Student: The target is the rhodanese domain-containing protein from Chryseobacterium, and the binder is a 64-residue miniprotein.

Target sequence: MRNQIWGFIFVTSALLSACKTSTTATAQNNALPNIKEVVNSNDVTLVDVRVPEQYKEGTAKNAINIPLADIQSNIGSLKGKKVVVFCNKGIQADQAVQILKKNGVDVYDGTSWKNVKAIQEENAAPK

Starting binder, our first template: QEPLTREEALRILASPKYYDEYDDFMYEAKQERRSQYSSDEEFYEDMEEEYMEKKGLTEEDLEQ

A model of the two together, with the target as the first chain:
């Protein structure tokens, strides 16, 4: 392990998940960290944080567009919802997550619109 | 003169003028420097400020 001490400590921070115990929220849908389950929830709000030009070229099914620059002013419409944010490479989604979490929004990082779309398509595939 | 709020900075950085270059800058920074920070929040806030300073962006760019 070459200077990866912090990386291993971050992984061993599983204690944080045990300490947090999302069990206070009821009969959870089994560890809400599962992005695949969140994306396919009936009550999810999918938010593409890219500029409108990119959103219009293609995005995940049923996604709305709230550009990153407008996320702060749209917090009120997102409070109380289960939100997934995504963009092209995940950078803007990470920034949106930080903003929304600081303001009490139940937000998940979907990384890219292609990742979210792939999750949706995986769920729709016949088994 | 006053430091930009994060919302003001992101309004500039996520605008069509800077969006692509900023996205590339942050992606590279994440690969090279994220490990130097204890949290994503510290990393992104620091990199946002660094990019703004590198490009000479200030509150004047909010209106332009």
């Amino acid at each position: 392990m070459r200077n990866q001490i912090w990386g291993f400590i971050f992984v061993t921070s599983a204690l944080l998940s045990a300490c947090k115990t999302s069990t206070t929220a009821t009969a959870q849908n089994n560890a809400l960290p599962n992005i695949k389950e969140v994306v396919n929830s009936n009550d999810v709000t999918l938010v593409d944080v890219r500029v409108p030009e990119q959103y219009k070229e293609g995005t995940a099914k049923n996604a709305i567009n709230i550009p990153l620059a407008d996320i702060q002013s749209n917090i009120g419409s997102l409070k109380g919802k289960k939100v997934v944010v995504f963009c092209n490479k995940g950078i803007q989604a990470d920034q949106a997550v930080q903003i929304l979490k600081k303001n009490g929004v139940d937000v998940y990082d979907g990384t890219s619109w292609k990742n979210v779309k792939a999750i949706q398509e995986e769920n729709a595939a016949p088994k | 003169q006053e430091p930009l709020t994060r919302e003001e900075a992101l309004r500039i950085l996520a605008s069509p003028k800077y969006y692509d270059e900023y996205d590339d800058f942050m992606y590279e920074a994440k690969q090279e420097r994220r490990s130097q920070y204890s949290s994503d929040e510290e990393f992104y806030e620091d990199m946002e400020e660094e990019y703004m300073e590198k490009k000479g962006l200030t509150e004047e760019d909010l209106e332009q």

The structures are computed models, and whether a mutation helps, hurts or leaves binding unchanged is also judged by computation, not measured. Take Y44N on the binder's helix 3 first. Is this mutant better, worse, or the same as the template for binding the target?

Tutor: Worse, by prediction, so the template stays. In the template, binder Y44 hydrogen-bonds to target D94 and lies against D94, Q95 and Q98. The mutant's modelled placement is too uncertain to say what N44 touches. A likely reason for the loss is size: asparagine is polar but lacks the broad aromatic ring that covers those three residues.

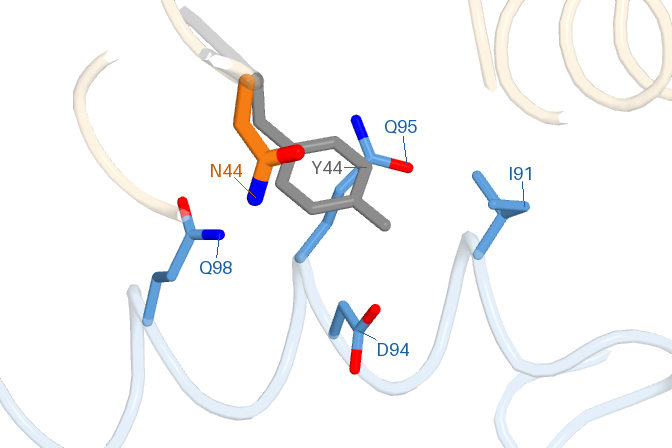
Y44N laid onto the earlier design's pose, with the old side chain in gray, the new one in orange and target residues I91, D94, Q95 and Q98 in blue. Each close-up shows one of several predicted models, with close polar atoms joined by dashes; the text follows the consensus of the predictions, so the two can differ.

Student: Next, L10Y on helix 1 together with S35E on helix 2. Were the binder to carry both, how would it fare against the target relative to the template?

Tutor: Likely on par, so the template is kept. L10 sits against target L68 and I99; Y10 still covers L68 but trades I99 for A69. Position 35 has no steady target contact with either residue. Elsewhere, R6 loses its hydrogen bond to Q98 and E45 its salt bridge with K102, while D23 gains contact with K89 and D40 with Q98. My inference is that tyrosine is greasy enough to replace leucine here, with the other shifts roughly cancelling.

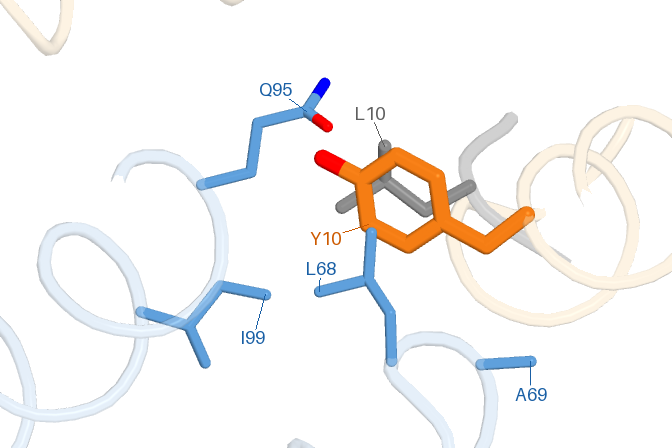
L10Y beside target residues L68, A69, Q95 and I99.

Student: I'm tempted to drop the triple mutant R6Q, Y19S, D24W from the panel. Would that mean missing a better binder?

Tutor: No, drop it; binding is predicted to decline, and the template stands. In the template, R6 on helix 1 hydrogen-bonds to target Q98. On helix 2, Y19 hydrogen-bonds to Q54 and N88 and rests on Q54 and Q92, while D24 forms a salt bridge with K89. The mutant's pose isn't reliable enough to show what replaces these. Losing D24's negative charge opposite a lysine plausibly hurts, but three mutations arrive together, so the blame can't be divided.

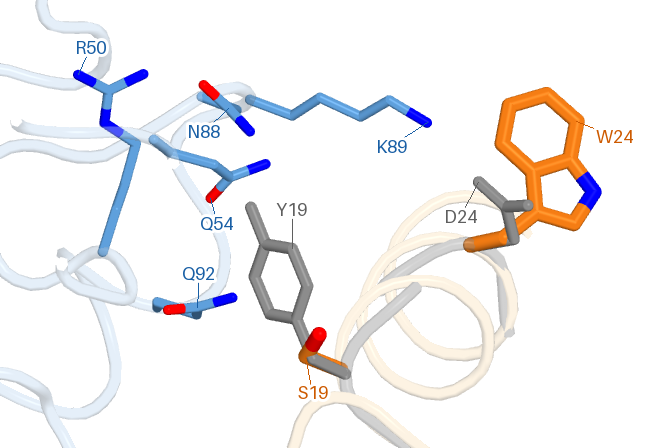
Y19S and D24W laid onto the earlier design's pose, near target residues R50, Q54, N88, K89 and Q92.

Student: Label D23E, on helix 2, as gain, loss, or neutral with respect to binding.

Tutor: Neutral, as predicted, and the template is unchanged. D23 only grazes K89, I91 and Q92. The longer E23 reaches further: its side chain hydrogen-bonds to the backbone of K89 and it rests against K89 and I91. But E7 loses its contact with Q72, Y22 its contact with Q95, and E45 its salt bridge with K102. The local gain is probably offset by those losses.

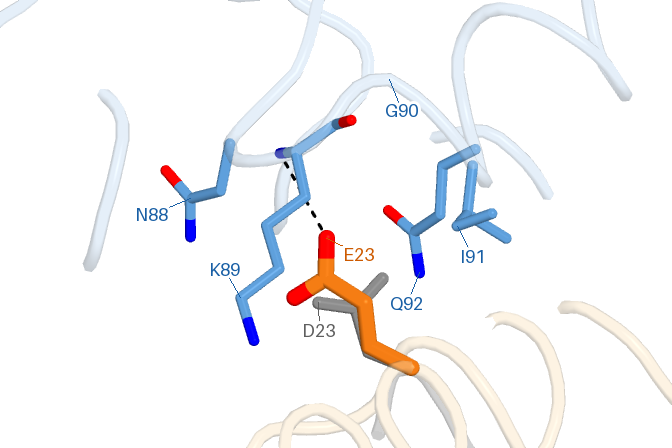
D23E beside target residues N88, K89, G90, I91 and Q92.

Student: L10Y comes back, this time with S38G in a loop. Tell me if the pair compromises binding.

Tutor: No, binding is predicted to stay intact, at about the template's level, so nothing is carried forward. Y10 now touches L68, A69 and Q95, where L10 touches L68 and I99. Position 38 has no steady contact before or after, and E45 again loses its salt bridge with K102. As in the earlier pair, tyrosine seems an acceptable stand-in for leucine at this greasy spot.

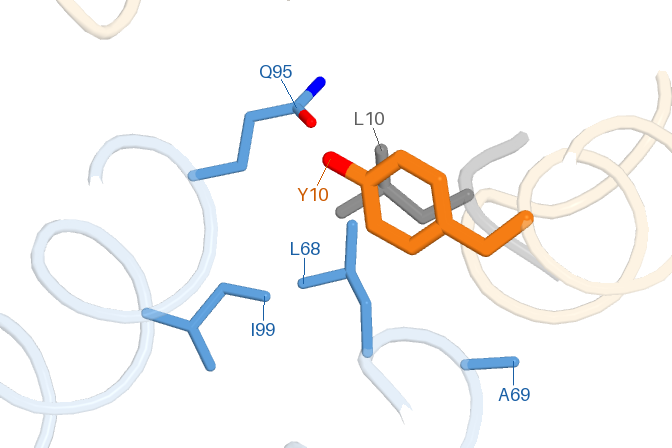
L10Y, from the mutant with S38G, beside target residues L68, A69, Q95 and I99.

Student: Is the triple mutant R6S, R11F, Y44V an upgrade over the template for binding?

Tutor: No, it's a predicted downgrade, and the template remains. R6 gives up a side chain that hydrogen-bonds to Q98, R11 on helix 1 one that lies on A69, and Y44 the one that hydrogen-bonds to D94. The new contacts can't be read with confidence. Valine can't make a side-chain hydrogen bond, which may contribute at position 44, but the three effects aren't separated.

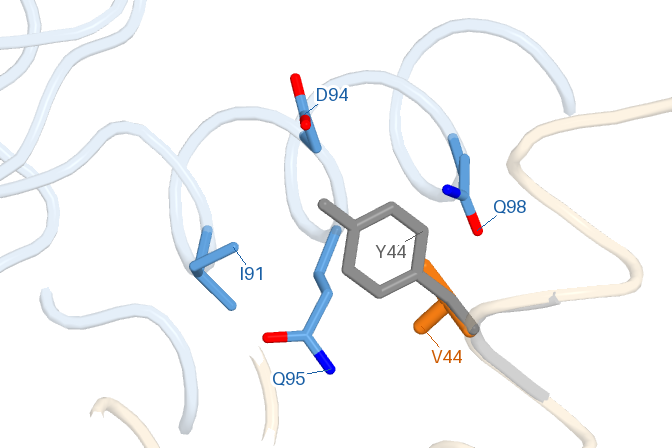
Y44V laid onto the earlier design's pose, near target residues I91, D94, Q95 and Q98.

Student: Now A14E, on helix 1. Is it better, worse, or the same as the template?

Tutor: Worse, the prediction says, so the template holds. A14 is a small side chain resting on target L68. No dependable pose shows where E14 goes, but a longer, charged side chain is a poor match for a leucine, and that probably explains the drop.

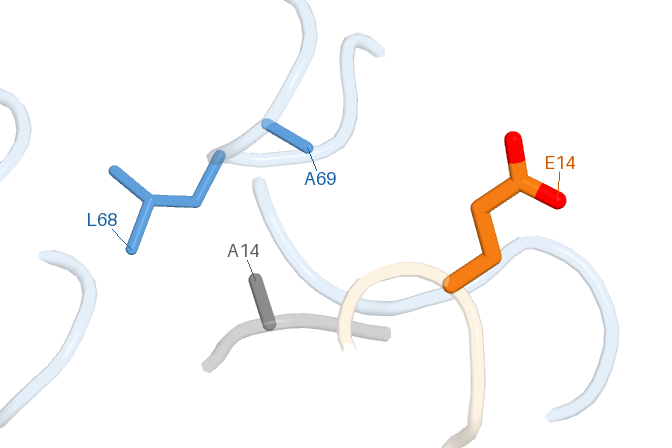
A14E laid onto the earlier design's pose, near target residues L68 and A69.

Student: Were the binder to carry L10Y with D40E and E48N, both on helix 3, how would it fare?

Tutor: Likely better than the template, so this mutant becomes the new template. Y10 covers L68, A69 and I99, one residue more than L10 does. N48 keeps the hydrogen bond to Q95 that E48 makes. E40 brings a negative charge near target D94, which looks unhelpful. Y22 gains I91 but loses Q95, R6 loses its hydrogen bond to Q98, and Y44 no longer touches Q98. The wider greasy contact at position 10 may help, but L10Y came out level in both earlier pairs, so the credit belongs to the trio.

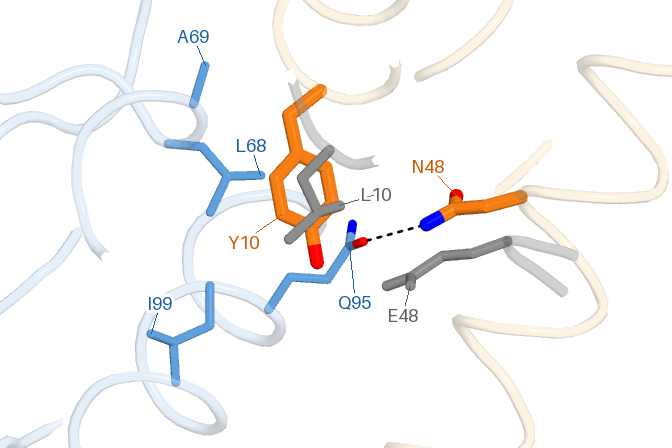
L10Y and E48N beside target residues L68, A69, Q95 and I99.

Student: I'm tempted to drop R11N from the panel. Would I miss a better binder?

Tutor: No, drop it; binding is predicted to fall by a wide margin, and the template stays. In this template R11 lies on A69 and forms a salt bridge with target D70. Asparagine is shorter and uncharged, so it can't keep that salt bridge, the likeliest reason for the fall. Its own contacts can't be modelled confidently.

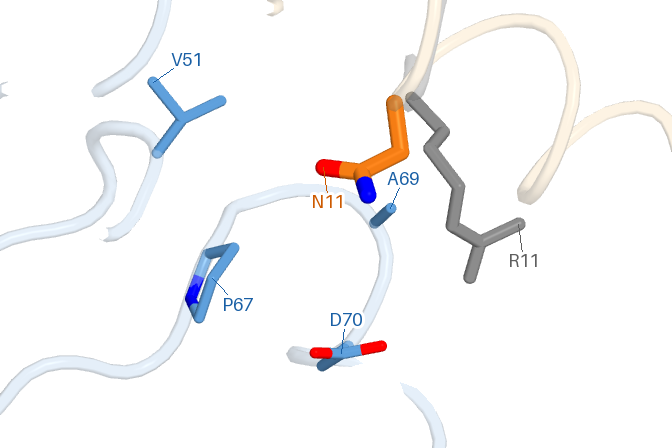
R11N beside target residues V51, P67, A69 and D70.

Student: Label Y27I on helix 2, paired with M52L on helix 3, as gain, loss, or neutral.

Tutor: Gain, and a large one by prediction; this mutant is the new template. Y27 lies on K89, while I27 touches both K89 and I91. Position 52 has no steady target contact either way. R6 gains a hydrogen bond to Q72 and contact with I99, while Y44 loses I91. A compact, greasy isoleucine plausibly suits I91, though M52L comes along and its share is unknown.

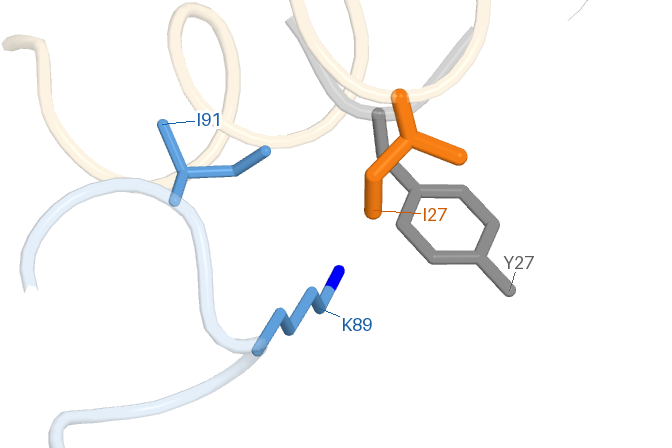
Y27I beside target residues K89 and I91.

Student: Tell me if D46A, on helix 3, compromises binding.

Tutor: It doesn't; binding is predicted to hold at about the same level, and the template is kept. Neither D46 nor A46 has a steady target contact, so losing the charge there seems to cost the interface nothing.

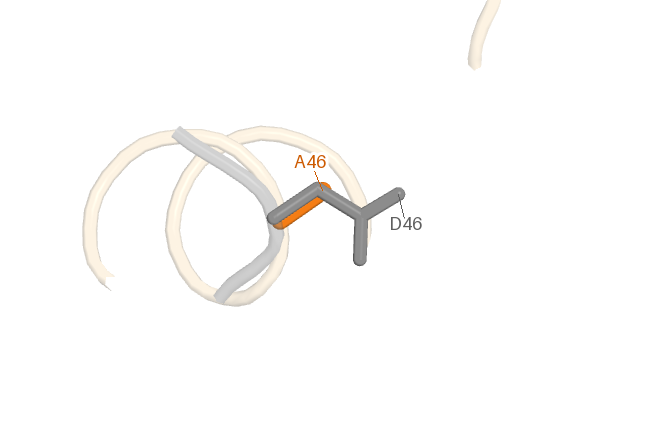
D46A, with no target residue close enough to be drawn.

Student: Is Y10L with I27Y, which puts back the starting residues at both positions, an upgrade over the template?

Tutor: No, it's a predicted downgrade, so Y10 and I27 stay. L10 touches L68 and Q95 but loses A69 and I99. Y27 still reaches K89 and I91, so its contacts alone show no loss. R6 swaps its hydrogen bond from Q72 to Q98, and Y22 loses I91, though E7 gains Q72 and A14 gains L68. Less greasy coverage at position 10 may matter, but the two reversals aren't tested apart. L52 is still present, so it can't sustain the template's level by itself.

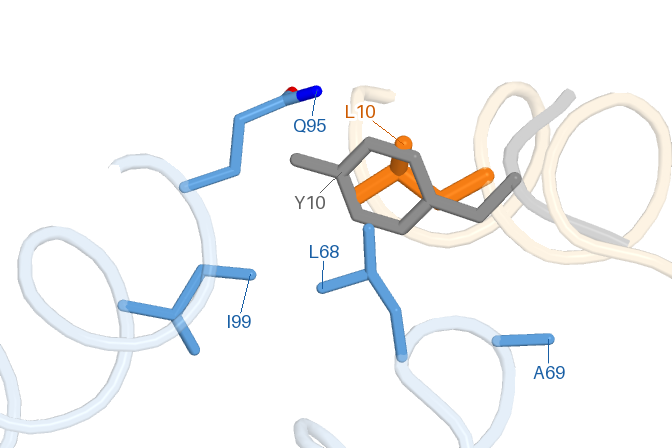
Y10L beside target residues L68, A69, Q95 and I99.

Student: E63N sits in the loop at the binder's tail. Better, worse, or the same?

Tutor: Better, according to the prediction, and it becomes the template. Neither E63 nor N63 has a steady target contact, and no other contact changes. The interface therefore doesn't explain this gain, and I'd leave the cause open.

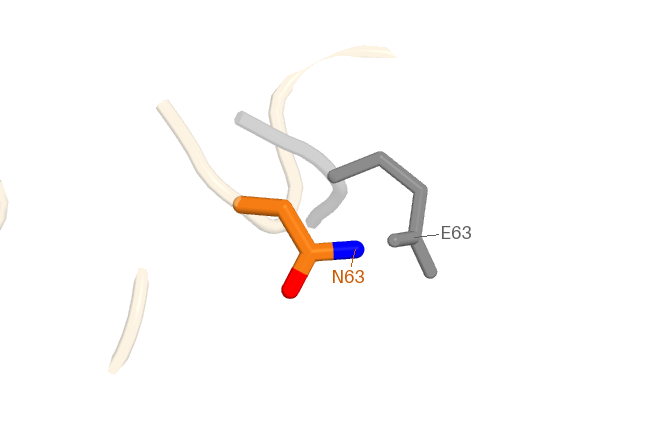
E63N, with no target residue close enough to be drawn.

Student: Were the binder to carry Y10H and A14G, both on helix 1, how would it fare?

Tutor: Likely much worse than the template, which stays. H10 keeps L68 and A69 and adds a hydrogen bond to Q95, but loses I99. Position 14 makes only slight contact with V51 and Q92 either way. R6 loses both its hydrogen bond to Q72 and its contact with I99, and E7 loses A69. Histidine is smaller and more polar than tyrosine, and glycine tends to loosen helices; either could contribute.

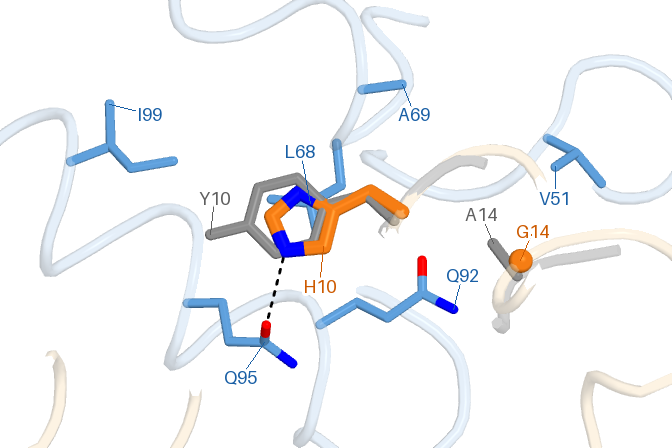
Y10H and A14G beside target residues V51, L68, A69, Q92, Q95 and I99.

Student: I'm tempted to drop Y10N, R11M, P16Y from the panel. Would that lose a better binder?

Tutor: No, drop it; binding is predicted to decline sharply, and the template is unchanged. Y10 covers L68, A69 and I99, R11 lies on A69, and P16, in a loop, just brushes E53. The replacements have no trustworthy pose. Polar N10 and uncharged M11 both look like poor substitutes, but the trio can't be split.

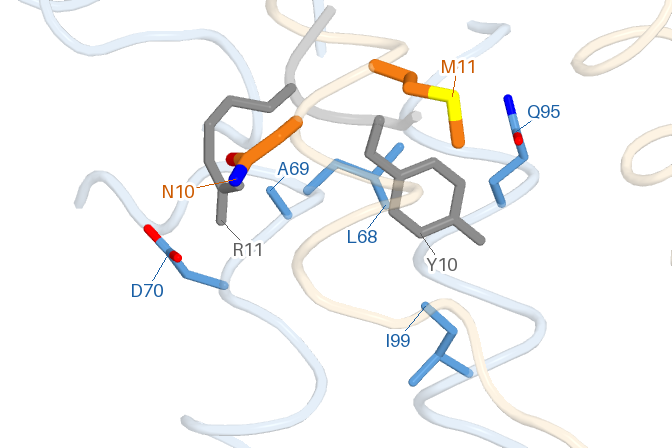
Y10N and R11M laid onto the earlier design's pose, near target residues L68, A69, D70, Q95 and I99.

Student: Label Y10Q, P16E, I27L as gain, loss, or neutral.

Tutor: Loss, and a large one by prediction, so the template stays. Q10 keeps no steady contact where Y10 covers L68, A69 and I99. E16 lies against E53 and Q54, but its negative charge comes close to target E57. L27 still touches K89 and I91. The whole pose shifts: Y19 gains V51 and Y22 gains Q92, while R6 loses Q72 and I99, and E7 loses A69. Losing the greasy contact at position 10 is a plausible cause, but not an isolated one.

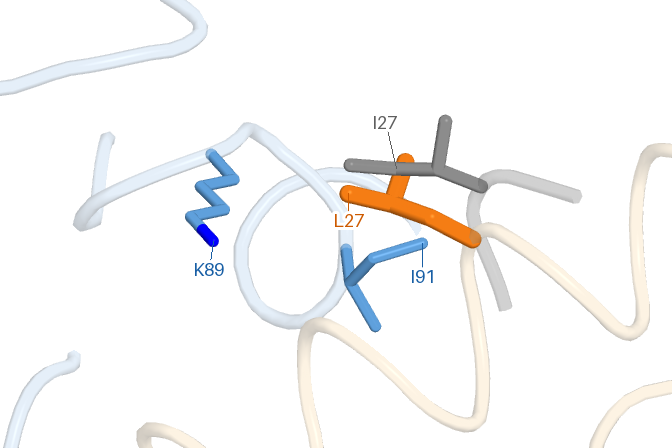
I27L beside target residues K89 and I91.

Student: So which design finishes as the overall best, and how does it differ from the start?

Tutor: It's the mutant that added E63N, predicted to bind far better than the starting design. It carries L10Y, Y27I, D40E, E48N, M52L and E63N.

Final sequence: QEPLTREEAYRILASPKYYDEYDDFMIEAKQERRSQYSSEEEFYEDMNEEYLEKKGLTEEDLNQ

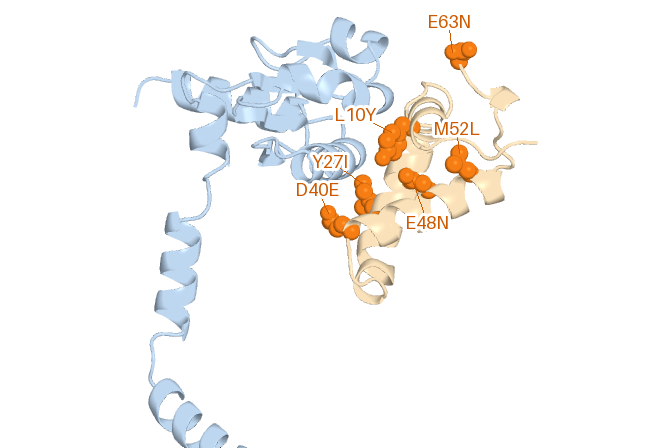
The whole final complex, with the target in pale blue, the binder in pale orange and the side chains that differ from the start as orange spheres.

Student: What, then, does this target want from a binder?

Tutor: On helix 1, the predictions favor a large, greasy aromatic at position 10, over L68, A69 and I99. Tyrosine serves best in the final setting; leucine is workable at the start, and histidine, asparagine and glutamine appear only in mutants that fall far, always with other mutations. Keep arginine at 11, near A69 and D70: R11N alone is predicted to cost a lot. Keep 14 small, since A14E alone loses; glycine is doubtful, tested only with Y10H. Arginine at 6 also looks worth keeping, though its replacements were never tested alone.

On helix 2, isoleucine at 27 suits K89 and I91, with the caveat that it arrived with M52L. Acidic residues at 20 and 24 pair with K89, and K30 pairs with D94. Position 23 accepts aspartate or glutamate.

On helix 3, keep tyrosine at 44 for D94 and Q95, as Y44N alone loses. Asparagine at 48 keeps the hydrogen bond to Q95, and E41 pairs with K102.

Avoid putting a charge against L68, polar replacements at 10, and, more tentatively, negative charge near E53 and E57. Positions without target contact, such as 46, can be tolerant, but E63N shows that they can still shift the prediction for reasons the contacts don't reveal.